# Predicted effects of mutations in a 70-residue minibinder against the VWFD domain of Vitellogenin-A2

The target is the VWFD domain of Vitellogenin-A2 from *Xenopus laevis*.

Target sequence: GECKVAQDQITTFNGVDLASALPENCYNVLAQDCSPEMKFMVLMRNSKESPNHKDINVKLGEYDIDMYYSADAFKMKINNLEVSEEHLPYKSFNYPTVEIKKKGNGVSLSASEYGIDSLDYDGLTFKFRPTIWMKGKTCGICGHNDDESEKELQMPDGSVAKDQMRFIHSWILPAESCS

Starting binder sequence: MTEAEINAIMRQAFIDFNKEAGEKSQKRIKKELEFIGSGKDLADLEAEDIENYIEESRDFLKSLRKKLSQ

In silico complex, binder last:
């Protein structure tokens, strides 16, 4: 399955369309490996500086990757280190491999040992495809990737939301700046 | 302890681990970015280039040796 975010619409791994009413300045858990391996966490929020863009944070092992827009330009950091076009393609020298390459007007992240087949962002459309081994192991706004609709809106406490706004807000990651 | 409380603790532990591990790895990643941005190929490295990288990261040196052996 593929999770897609474009403007005000989120399409989950199972193909369920949600309204993209993400809070400003607060990261939401879009997708996380919720197995004991905890291979990745993908966070997203609406950009305050660039209202049609998203801020994206991807955590996998020792890597903390930020994608965002500033002054109408795409920006990326790995562990708070600025990454520009001269650093692409990036490929880690350590295993497991993390690779980031230019794709169109944006980037594509691949880290299959961390459960990420591809994670793409170009400022307009975000697309995330976990590896096939992550089927049924994810949680977050993008759902479980299990081809089942019954628990699509499952909140962090295990209960199923009756309303999409409550579902999305339940996945807000608590932080000093947004509480 | 409820399942929700356990899951919240585990989520925060992952974030804390990622931050701590990331701080330890930042020096290596800086060297990777500098190397990539230099435009040099591993096959074109001179002894002086290798010496300039040695002092700052044992992990970076291990990574270079691995690539050179491929």
């Amino acid at each position: 399955g593929e999770c897609k975010v474009a403007q005000d619409q989120i399409t989950t791994f199972n193909g369920v369309d949600l309204a993209s009413a993400l809070p400003e300045n607060c990261y939401n858990v879009l997708a996380q490996d919720c197995s004991p391996e905890m291979k990745f966490m993908v966070l997203m929020r609406n950009s305050k500086e660039s209202p049609n863009h998203k801020d994206i944070n991807v955590k996998l092992g020792e890597y903390d990757i930020d994608m965002y827009y500033s002054a109408d330009a795409f920006k990326m950091k790995i562990n708070n280190l600025e990454v520009s076009e001269e650093h692409l393609p990036y490929k880690s020298f350590n295993y497991p491999t993390v690779e980031i390459k230019k794709k169109g007007n944006g980037v594509s992240l691949s880290a299959s040992e961390y459960g990420i087949d591809s994670l793409d962002y170009d400022g307009l459309t975000f697309k995330f495809r976990p590896t096939i081994w992550m089927k049924g192991k994810t949680c977050g706004i993008c759902g479980h990737n299990d081809d089942e609709s019954e628990k699509e809106l499952q909140m962090p406490d295990g209960s199923v939301a009756k309303d999409q706004m409550r579902f999305i807000h339940s996945w807000i990651l608590p932080a000093e700046s947004c509480s | 302890m409820t399942e929700a409380e356990i899951n919240a603790i585990m989520r925060q532990a992952f974030i804390d681990f990622n931050k701590e591990a990331g701080e330890k790895s930042q020096k290596r990643i800086k060297k990777e970015l500098e190397f990539i941005g230099s435009g040099k190929d591993l096959a074109d490295l001179e002894a002086e280039d290798i010496e300039n990288y040695i002092e700052e990261s044992r992990d970076f040196l291990k990574s270079l040796r691995k690539k050179l052996s491929q």

Structures and binding changes alike are computed, not measured: each change reflects how a structure prediction model rates the interface of that variant.

## Helix 1 and the far end of helix 2

The first mutant, Phe17→Gly/Phe35→Met, is expected to bind about as well as the starting design, which remains the incumbent. Both positions are on helix 1 of the binder. Phe17 only grazes the target's Gly61, and Gly17 gives up even that. Phe35 lies against the target's Phe93, and Met35 still does. Methionine is also hydrophobic, which probably explains why the exchange at 35 is tolerated.

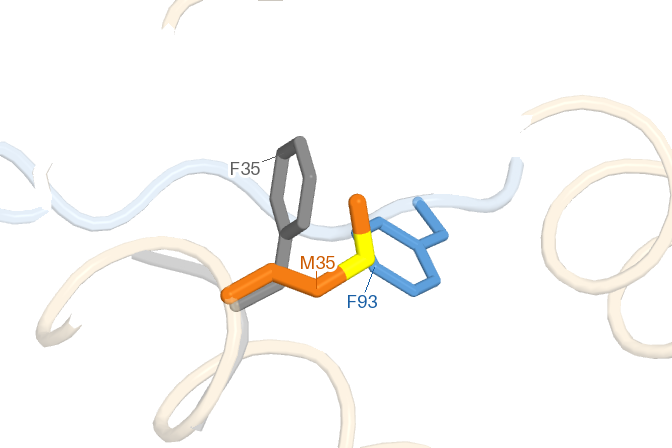
Close-up of Phe35→Met, with the old side chain in gray, the new one in orange and the target's Phe93 in blue. Each close-up shows one of several predicted models, with close polar atoms joined by dashes; a bond that most other predictions lack is treated as absent in the text.

Asn18→Asp/Leu64→Phe is a poorer predicted binder than the incumbent and is not carried forward. On helix 1, the Asn18 side chain rests on the target's Lys59 and hydrogen-bonds to the backbone of Gly61 and Tyr63. Asp18 bonds instead to the backbone of Leu60 and Gly61, and sits close to the target's Asp64. Two negative charges so near each other probably repel. Position 64, on helix 2, makes only marginal contact either way, moving from Phe93 to Met38.

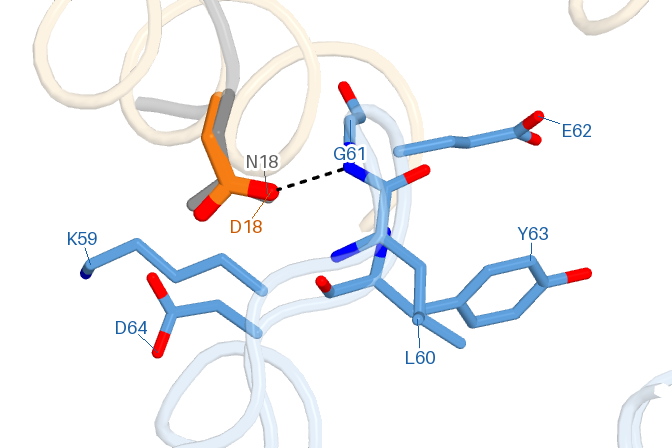
Close-up of Asn18→Asp, with target residues Lys59 to Asp64 drawn.

With Phe14→Met/Gly22→Asn, predicted affinity falls, and the incumbent stands. Phe14, on helix 1, covers the target's Met38, Phe40, Met41 and Lys59; Met14 keeps the first three but loses Lys59. Gly22 hydrogen-bonds through its own backbone to Asn79 of the target, and Asn22 preserves that bond while adding contact with Asp64 and Asn79. The narrower methionine may fill the site less well than the aromatic ring, though the two mutations are not separated.

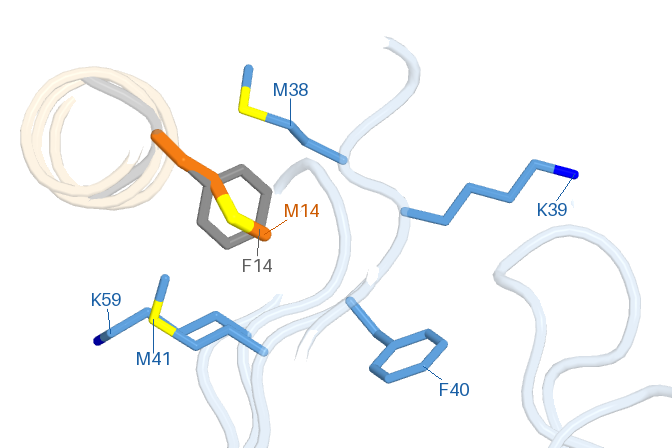
Close-up of Phe14→Met, with target residues Met38 to Met41 and Lys59 drawn.

Phe14→Arg/Lys67→Ile is expected to reduce affinity greatly, so the incumbent is retained. Arg14 still touches the target's Met38, Met41 and Lys59, and its side chain hydrogen-bonds to the backbone of Met38 and Gly61, but contact with Phe40 is gone. On helix 2, Lys67 lies along Phe93 with its charge close to that of the target's Lys91; Ile67 reaches neither. A likely reason for the drop is the placing of a positive charge among hydrophobic residues and beside Lys59, but the loss at 67 comes with it.

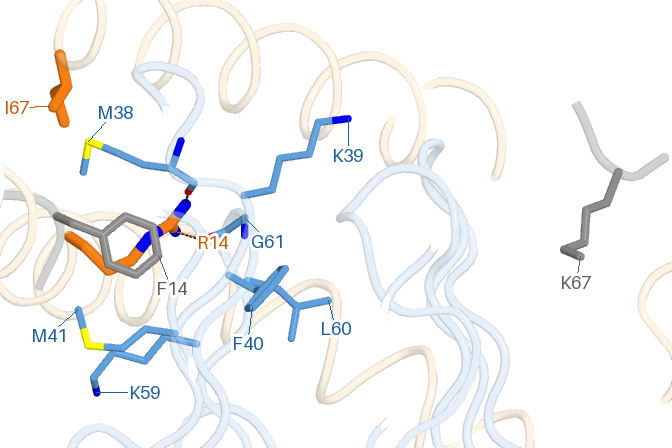
Close-up of Phe14→Arg and Lys67→Ile, with target residues Met38 to Met41 and Lys59 to Gly61 drawn.

## The Leu81 to Phe93 surface

The mutant Leu33→His/Phe35→Glu is a far poorer predicted binder, and the incumbent holds its place. In the incumbent, Leu33 on helix 1 nestles among the target's Leu81, Val83, His87 and Tyr90, while Phe35 lies on Phe93. The model cannot place the mutant with confidence, so no new contacts can be read from it. The swap of two hydrophobic side chains for polar or charged ones probably weakens this greasy surface, without showing which matters more.

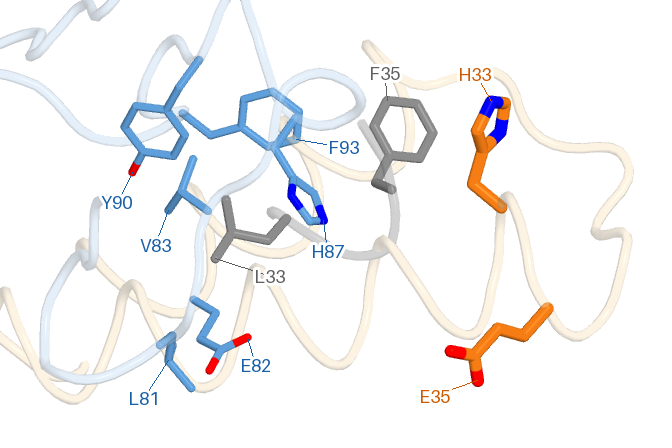
Close-up of Leu33→His and Phe35→Glu, the variant laid onto the earlier design's pose, with target residues Leu81 to Val83, His87, Tyr90 and Phe93 drawn.

## The margins of the two helices

Phe17→His/Asp59→Ser leaves predicted affinity practically unchanged, and the incumbent is kept. Phe17 has only its slight touch on the target's Gly61, and Asp59, on helix 2, has a similarly slight one on Asn94. Neither His17 nor Ser59 makes a lasting contact. With so little at stake at either position, a small effect is unsurprising.

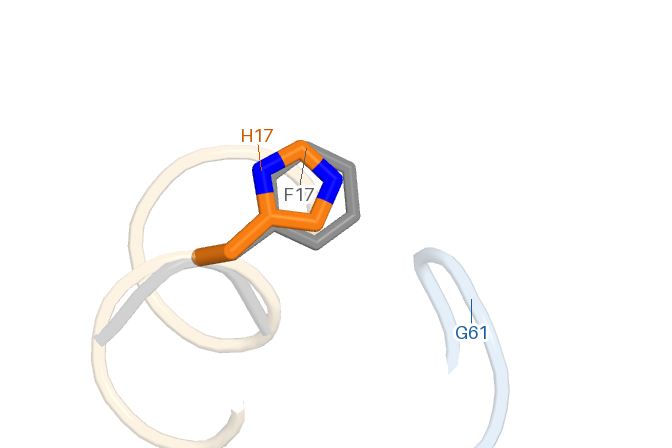
Close-up of Phe17→His, with the target's Gly61 drawn.

## The loop between the helices

Ile50→Pro/Glu51→Val is expected to enhance affinity and becomes the new incumbent. Both residues sit in the loop, where Ile50 and Glu51 have no lasting contact with the target; Pro50 and Val51 just reach Asn94. Elsewhere, binder residue Tyr53 now meets the target's Gly61 and Glu62, while Arg11 loses its hydrogen bond to Gln32 and its contact with Leu173, and Ser25 loses its hydrogen bond to Glu62. These mixed changes do not account for the gain. Proline does restrict the backbone, so a steadier loop is one possibility.

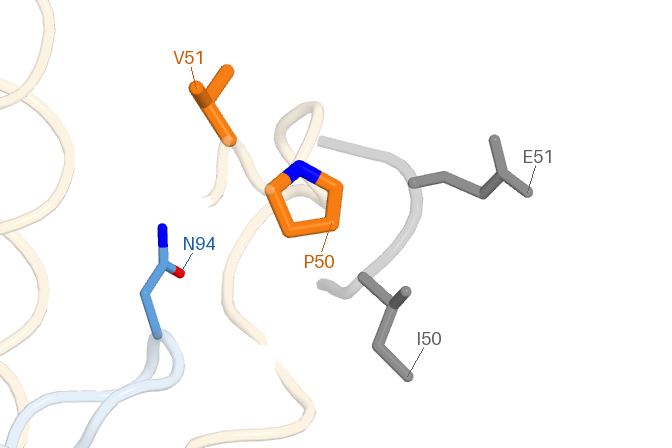
Close-up of Ile50→Pro and Glu51→Val, the old binder laid onto the new pose, with the target's Asn94 drawn.

## Around Asn79 and Leu81

Compared with this new incumbent, Gln26→Glu/Arg58→Leu shows a large drop in predicted affinity and is set aside. The Gln26 side chain, on helix 1, hydrogen-bonds to the backbone of the target's Asn79 and rests on Leu81; Glu26 loses the bond and nearly all of the contact. On helix 2, Arg58 lies against the target's Glu37, which Leu58 no longer reaches. Losing a polar partner for Asn79 and a positive charge beside Glu37 could each contribute, and the pair does not say how much.

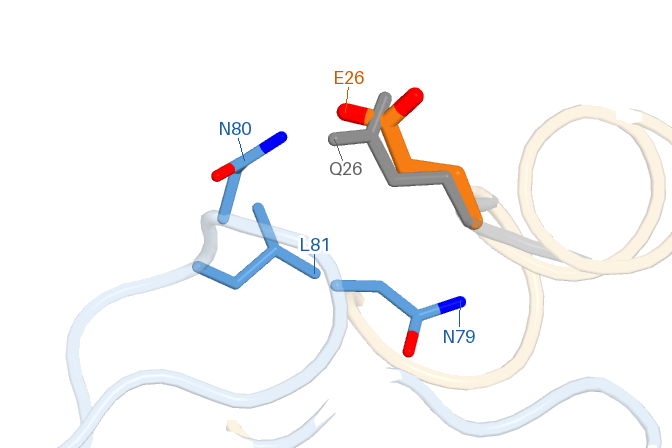
Close-up of Gln26→Glu, with target residues Asn79 to Leu81 drawn.

Ile15→Tyr/Leu33→Asn is also expected to reduce affinity greatly, leaving the incumbent in place. Ile15, on helix 1, fits against the target's Met41, Lys59 and Leu173, and Leu33 fills its site among Leu81, Val83, His87 and Tyr90. Once more the model gives no trustworthy placement, so the fate of the new side chains is unknown. Polar Asn33 probably suits that hydrophobic site poorly, though bulky Tyr15 may be equally to blame.

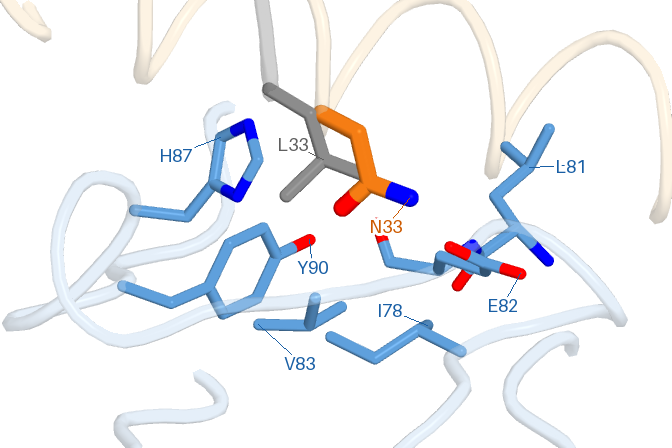
Close-up of Leu33→Asn, the variant laid onto the earlier design's pose, with target residues Ile78, Leu81 to Val83, His87 and Tyr90 drawn.

For Ala21→Ser/Ile29→Asp, predicted affinity falls steeply, and the incumbent goes forward unchanged. Both positions are on helix 1. Ile29 lies amid the target's Tyr63, Ile78, Asn79 and Leu81, whereas Asp29 has no lasting contact. Ala21 rests on Glu62; Ser21 instead hydrogen-bonds to the backbone of Pro36, because the whole binder adopts a different pose. A charged aspartate is probably a bad fit for the mostly hydrophobic site of Ile29, but the shift prevents a residue-by-residue account.

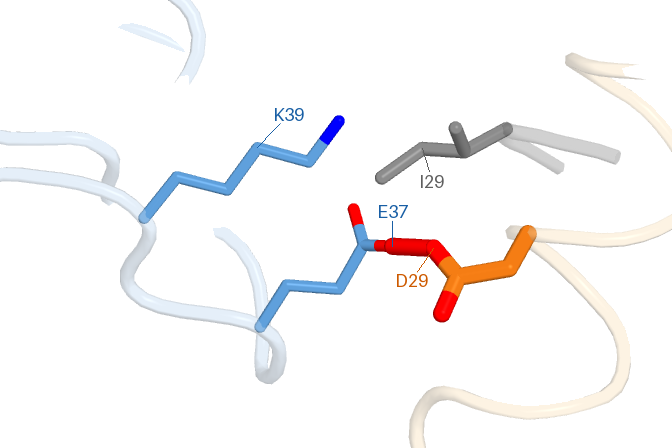
Close-up of Ile29→Asp, the old binder laid onto the new pose, with target residues Glu37 and Lys39 drawn.

## The Gln32 and Glu62 contacts

The mutant Arg11→Phe/Arg28→Gln comes out level with the incumbent in predicted affinity, and the incumbent is not replaced. On helix 1, Arg11 lies on the target's Gln32 and Met41; Phe11 keeps Gln32 and exchanges Met41 for Trp171. Arg28 has a salt bridge with Glu62, a hydrogen bond to Tyr63 and contacts with Phe93 and Asn94, nearly all of which Gln28 gives up. The contacts do not explain why so large a loss costs so little; the new aromatic contact at Trp171 may offset it.

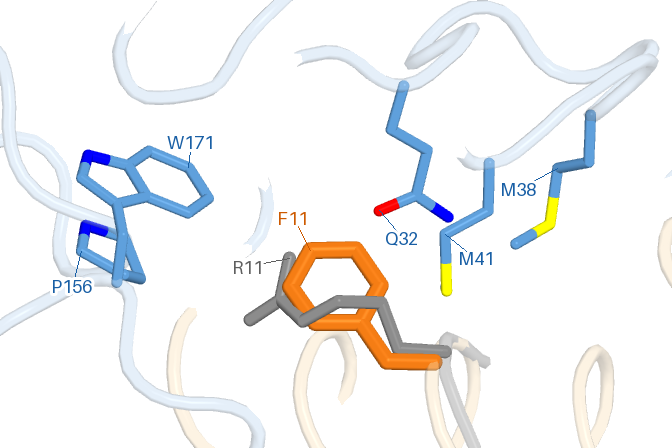
Close-up of Arg11→Phe, with target residues Gln32, Met38, Met41, Pro156 and Trp171 drawn.

Asn18→Tyr/Asn52→Met is a much poorer predicted binder, and the incumbent survives. Tyr18 touches more of the target than Asn18 does, spanning Lys59 to Tyr63, and keeps a side-chain hydrogen bond to the backbone of Gly61, but the one to Tyr63 is lost. In the loop, Asn52 lightly meets the target's Tyr95 and Pro96, and Met52 does not. The bulkier ring at 18 may disturb the fit there, as Ala21 and Tyr53 of the binder also lose contacts.

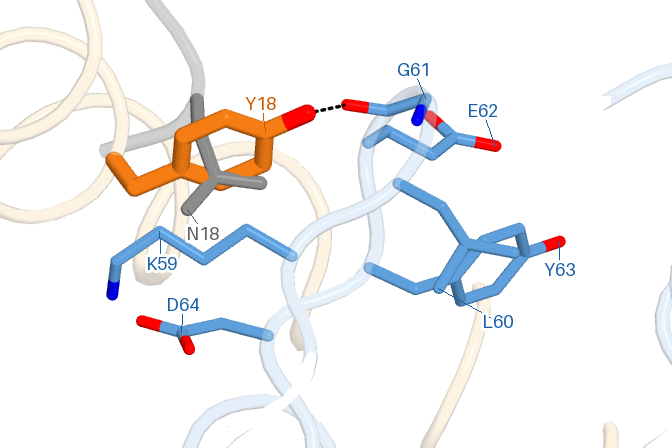
Close-up of Asn18→Tyr, with target residues Lys59 to Asp64 drawn.

Asn18→Phe/Arg28→Ala likewise brings a large predicted loss, and the incumbent is unchanged. Phe18 spreads over the target from Lys59 to Asp64 but cannot form the side-chain hydrogen bonds that Asn18 makes to the backbone of Gly61 and Tyr63. Ala28 gives up the salt bridge with Glu62 and every other lasting contact of Arg28. Missing polar interactions are the likely cause, with the two positions' shares unresolved.

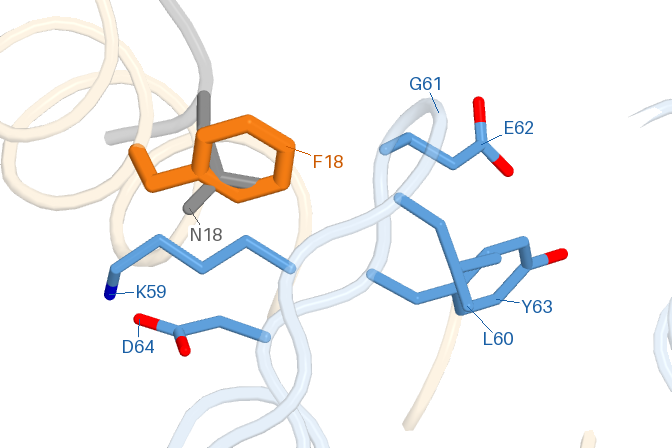
Close-up of Asn18→Phe, with target residues Lys59 to Asp64 drawn.

## Tyr90 to Phe93 and the start of helix 2

Glu32→Met/Tyr53→Phe is expected to reduce affinity, and the incumbent remains. On helix 1, Glu32 touches the target's Tyr90, Ser92 and Phe93, and its side chain hydrogen-bonds to Tyr90 and to the backbone of Phe93. Met32 keeps the touching but cannot keep the bonds, a probable source of the loss. On helix 2, Tyr53 meets Gly61 and Glu62, while Phe53 has no lasting contact, so it may contribute too.

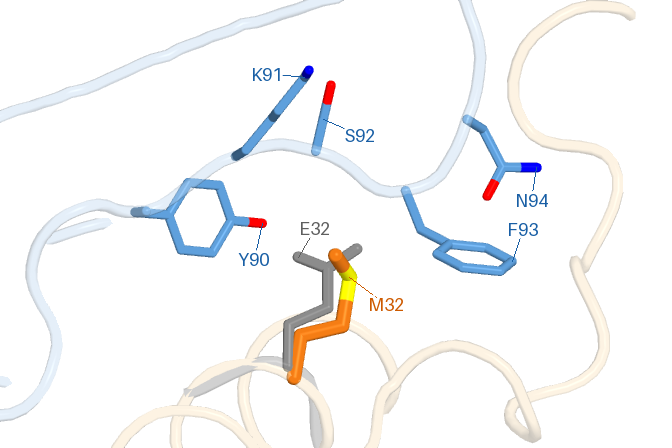
Close-up of Glu32→Met, with target residues Tyr90 to Asn94 drawn.

With Ala47→Val/Ile54→Ala, predicted affinity rises, and this mutant becomes the incumbent. Val47, in the loop, gains a faint touch on the target's Asn94 where Ala47 has none. On helix 2, Ile54 sits against Lys39, Pro96 and Tyr114; the smaller Ala54 keeps only the last two. Phe35 of the binder regains its contact with Phe93, while Lys62 loses a salt bridge with Glu37. The contacts do not clearly explain the improvement.

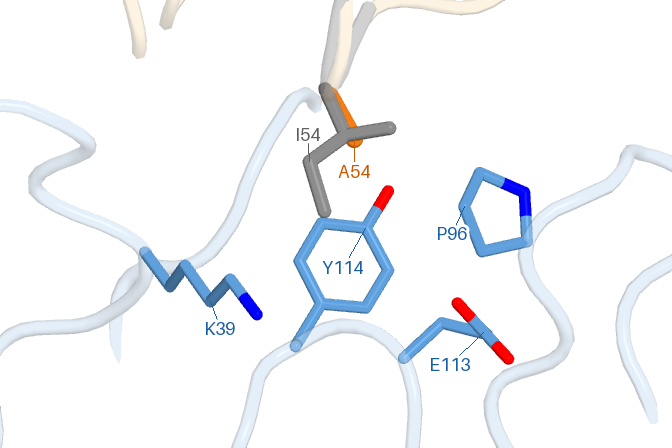
Close-up of Ile54→Ala, with target residues Lys39, Pro96, Glu113 and Tyr114 drawn.

Against that incumbent, Met10→Leu/Lys67→Glu makes no real difference to predicted affinity and is not adopted. Leu10, on helix 1, rests on the target's Met38 just as Met10 does, one hydrophobic side chain standing in for another. At position 67, on helix 2, neither lysine nor glutamate has a lasting contact.

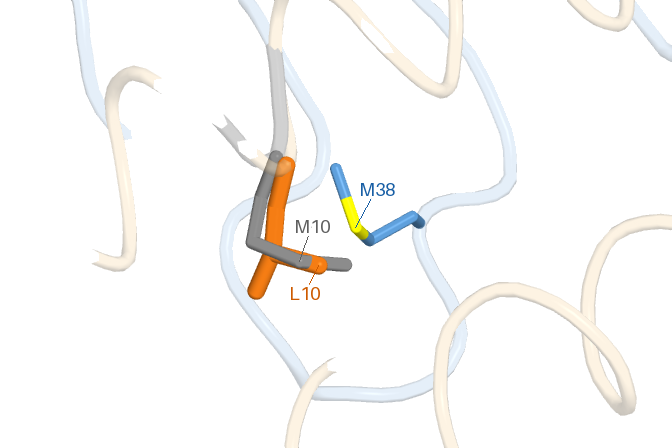
Close-up of Met10→Leu, with the target's Met38 drawn.

## The overall best design

The best predicted binder is the incumbent carrying Ala47→Val, Ile50→Pro, Glu51→Val and Ile54→Ala, and it is plainly better than the starting design by prediction.

Best binder sequence: MTEAEINAIMRQAFIDFNKEAGEKSQKRIKKELEFIGSGKDLADLEVEDPVNYAEESRDFLKSLRKKLSQ

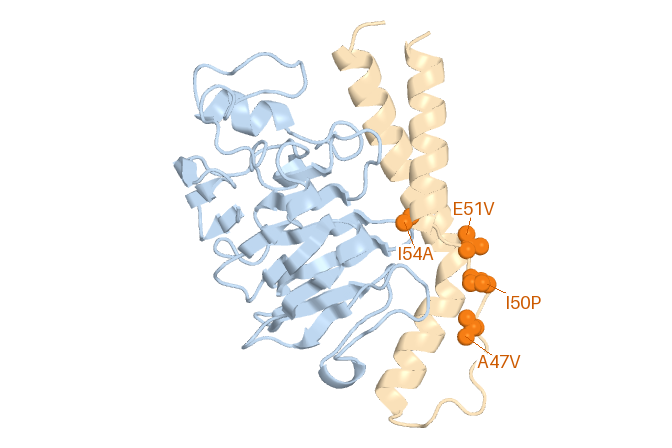
The whole final complex, with the target pale blue, the binder pale orange and the side chains that differ from the start shown as orange spheres.

## What this target wants from a binder

The predictions favor a first helix that carries most of the interface through hydrophobic side chains. Phe14 suits the surface of Met38, Phe40, Met41 and Lys59, where methionine and, more severely, arginine accompany losses. Leu33 and Ile29 serve the region around Leu81, and polar or charged replacements there coincide with large drops. Position 35 appears to accept methionine as well as phenylalanine against Phe93, and position 10 accepts leucine or methionine against Met38.

Polar side chains are favored where they meet the target's backbone. Asn18 is the clearest case: aspartate, tyrosine and phenylalanine all lose its bond to Tyr63, and all are predicted to be worse, though each arrives with a second mutation. Gln26 and Glu32 look worth keeping for similar reasons, with the same reservation. Arg28 is less certain, since its loss is tolerated alongside Phe11 but not alongside Phe18.

The loop and the start of helix 2 can improve the prediction with little direct contact, as the pairs Pro50/Val51 and Val47/Ala54 show, though neither pair reveals which member helps. Position 17 tolerates change. What to avoid is charge or polarity in the hydrophobic sites, added negative charge near Asp64, and judging a mutation by the amount of surface it touches.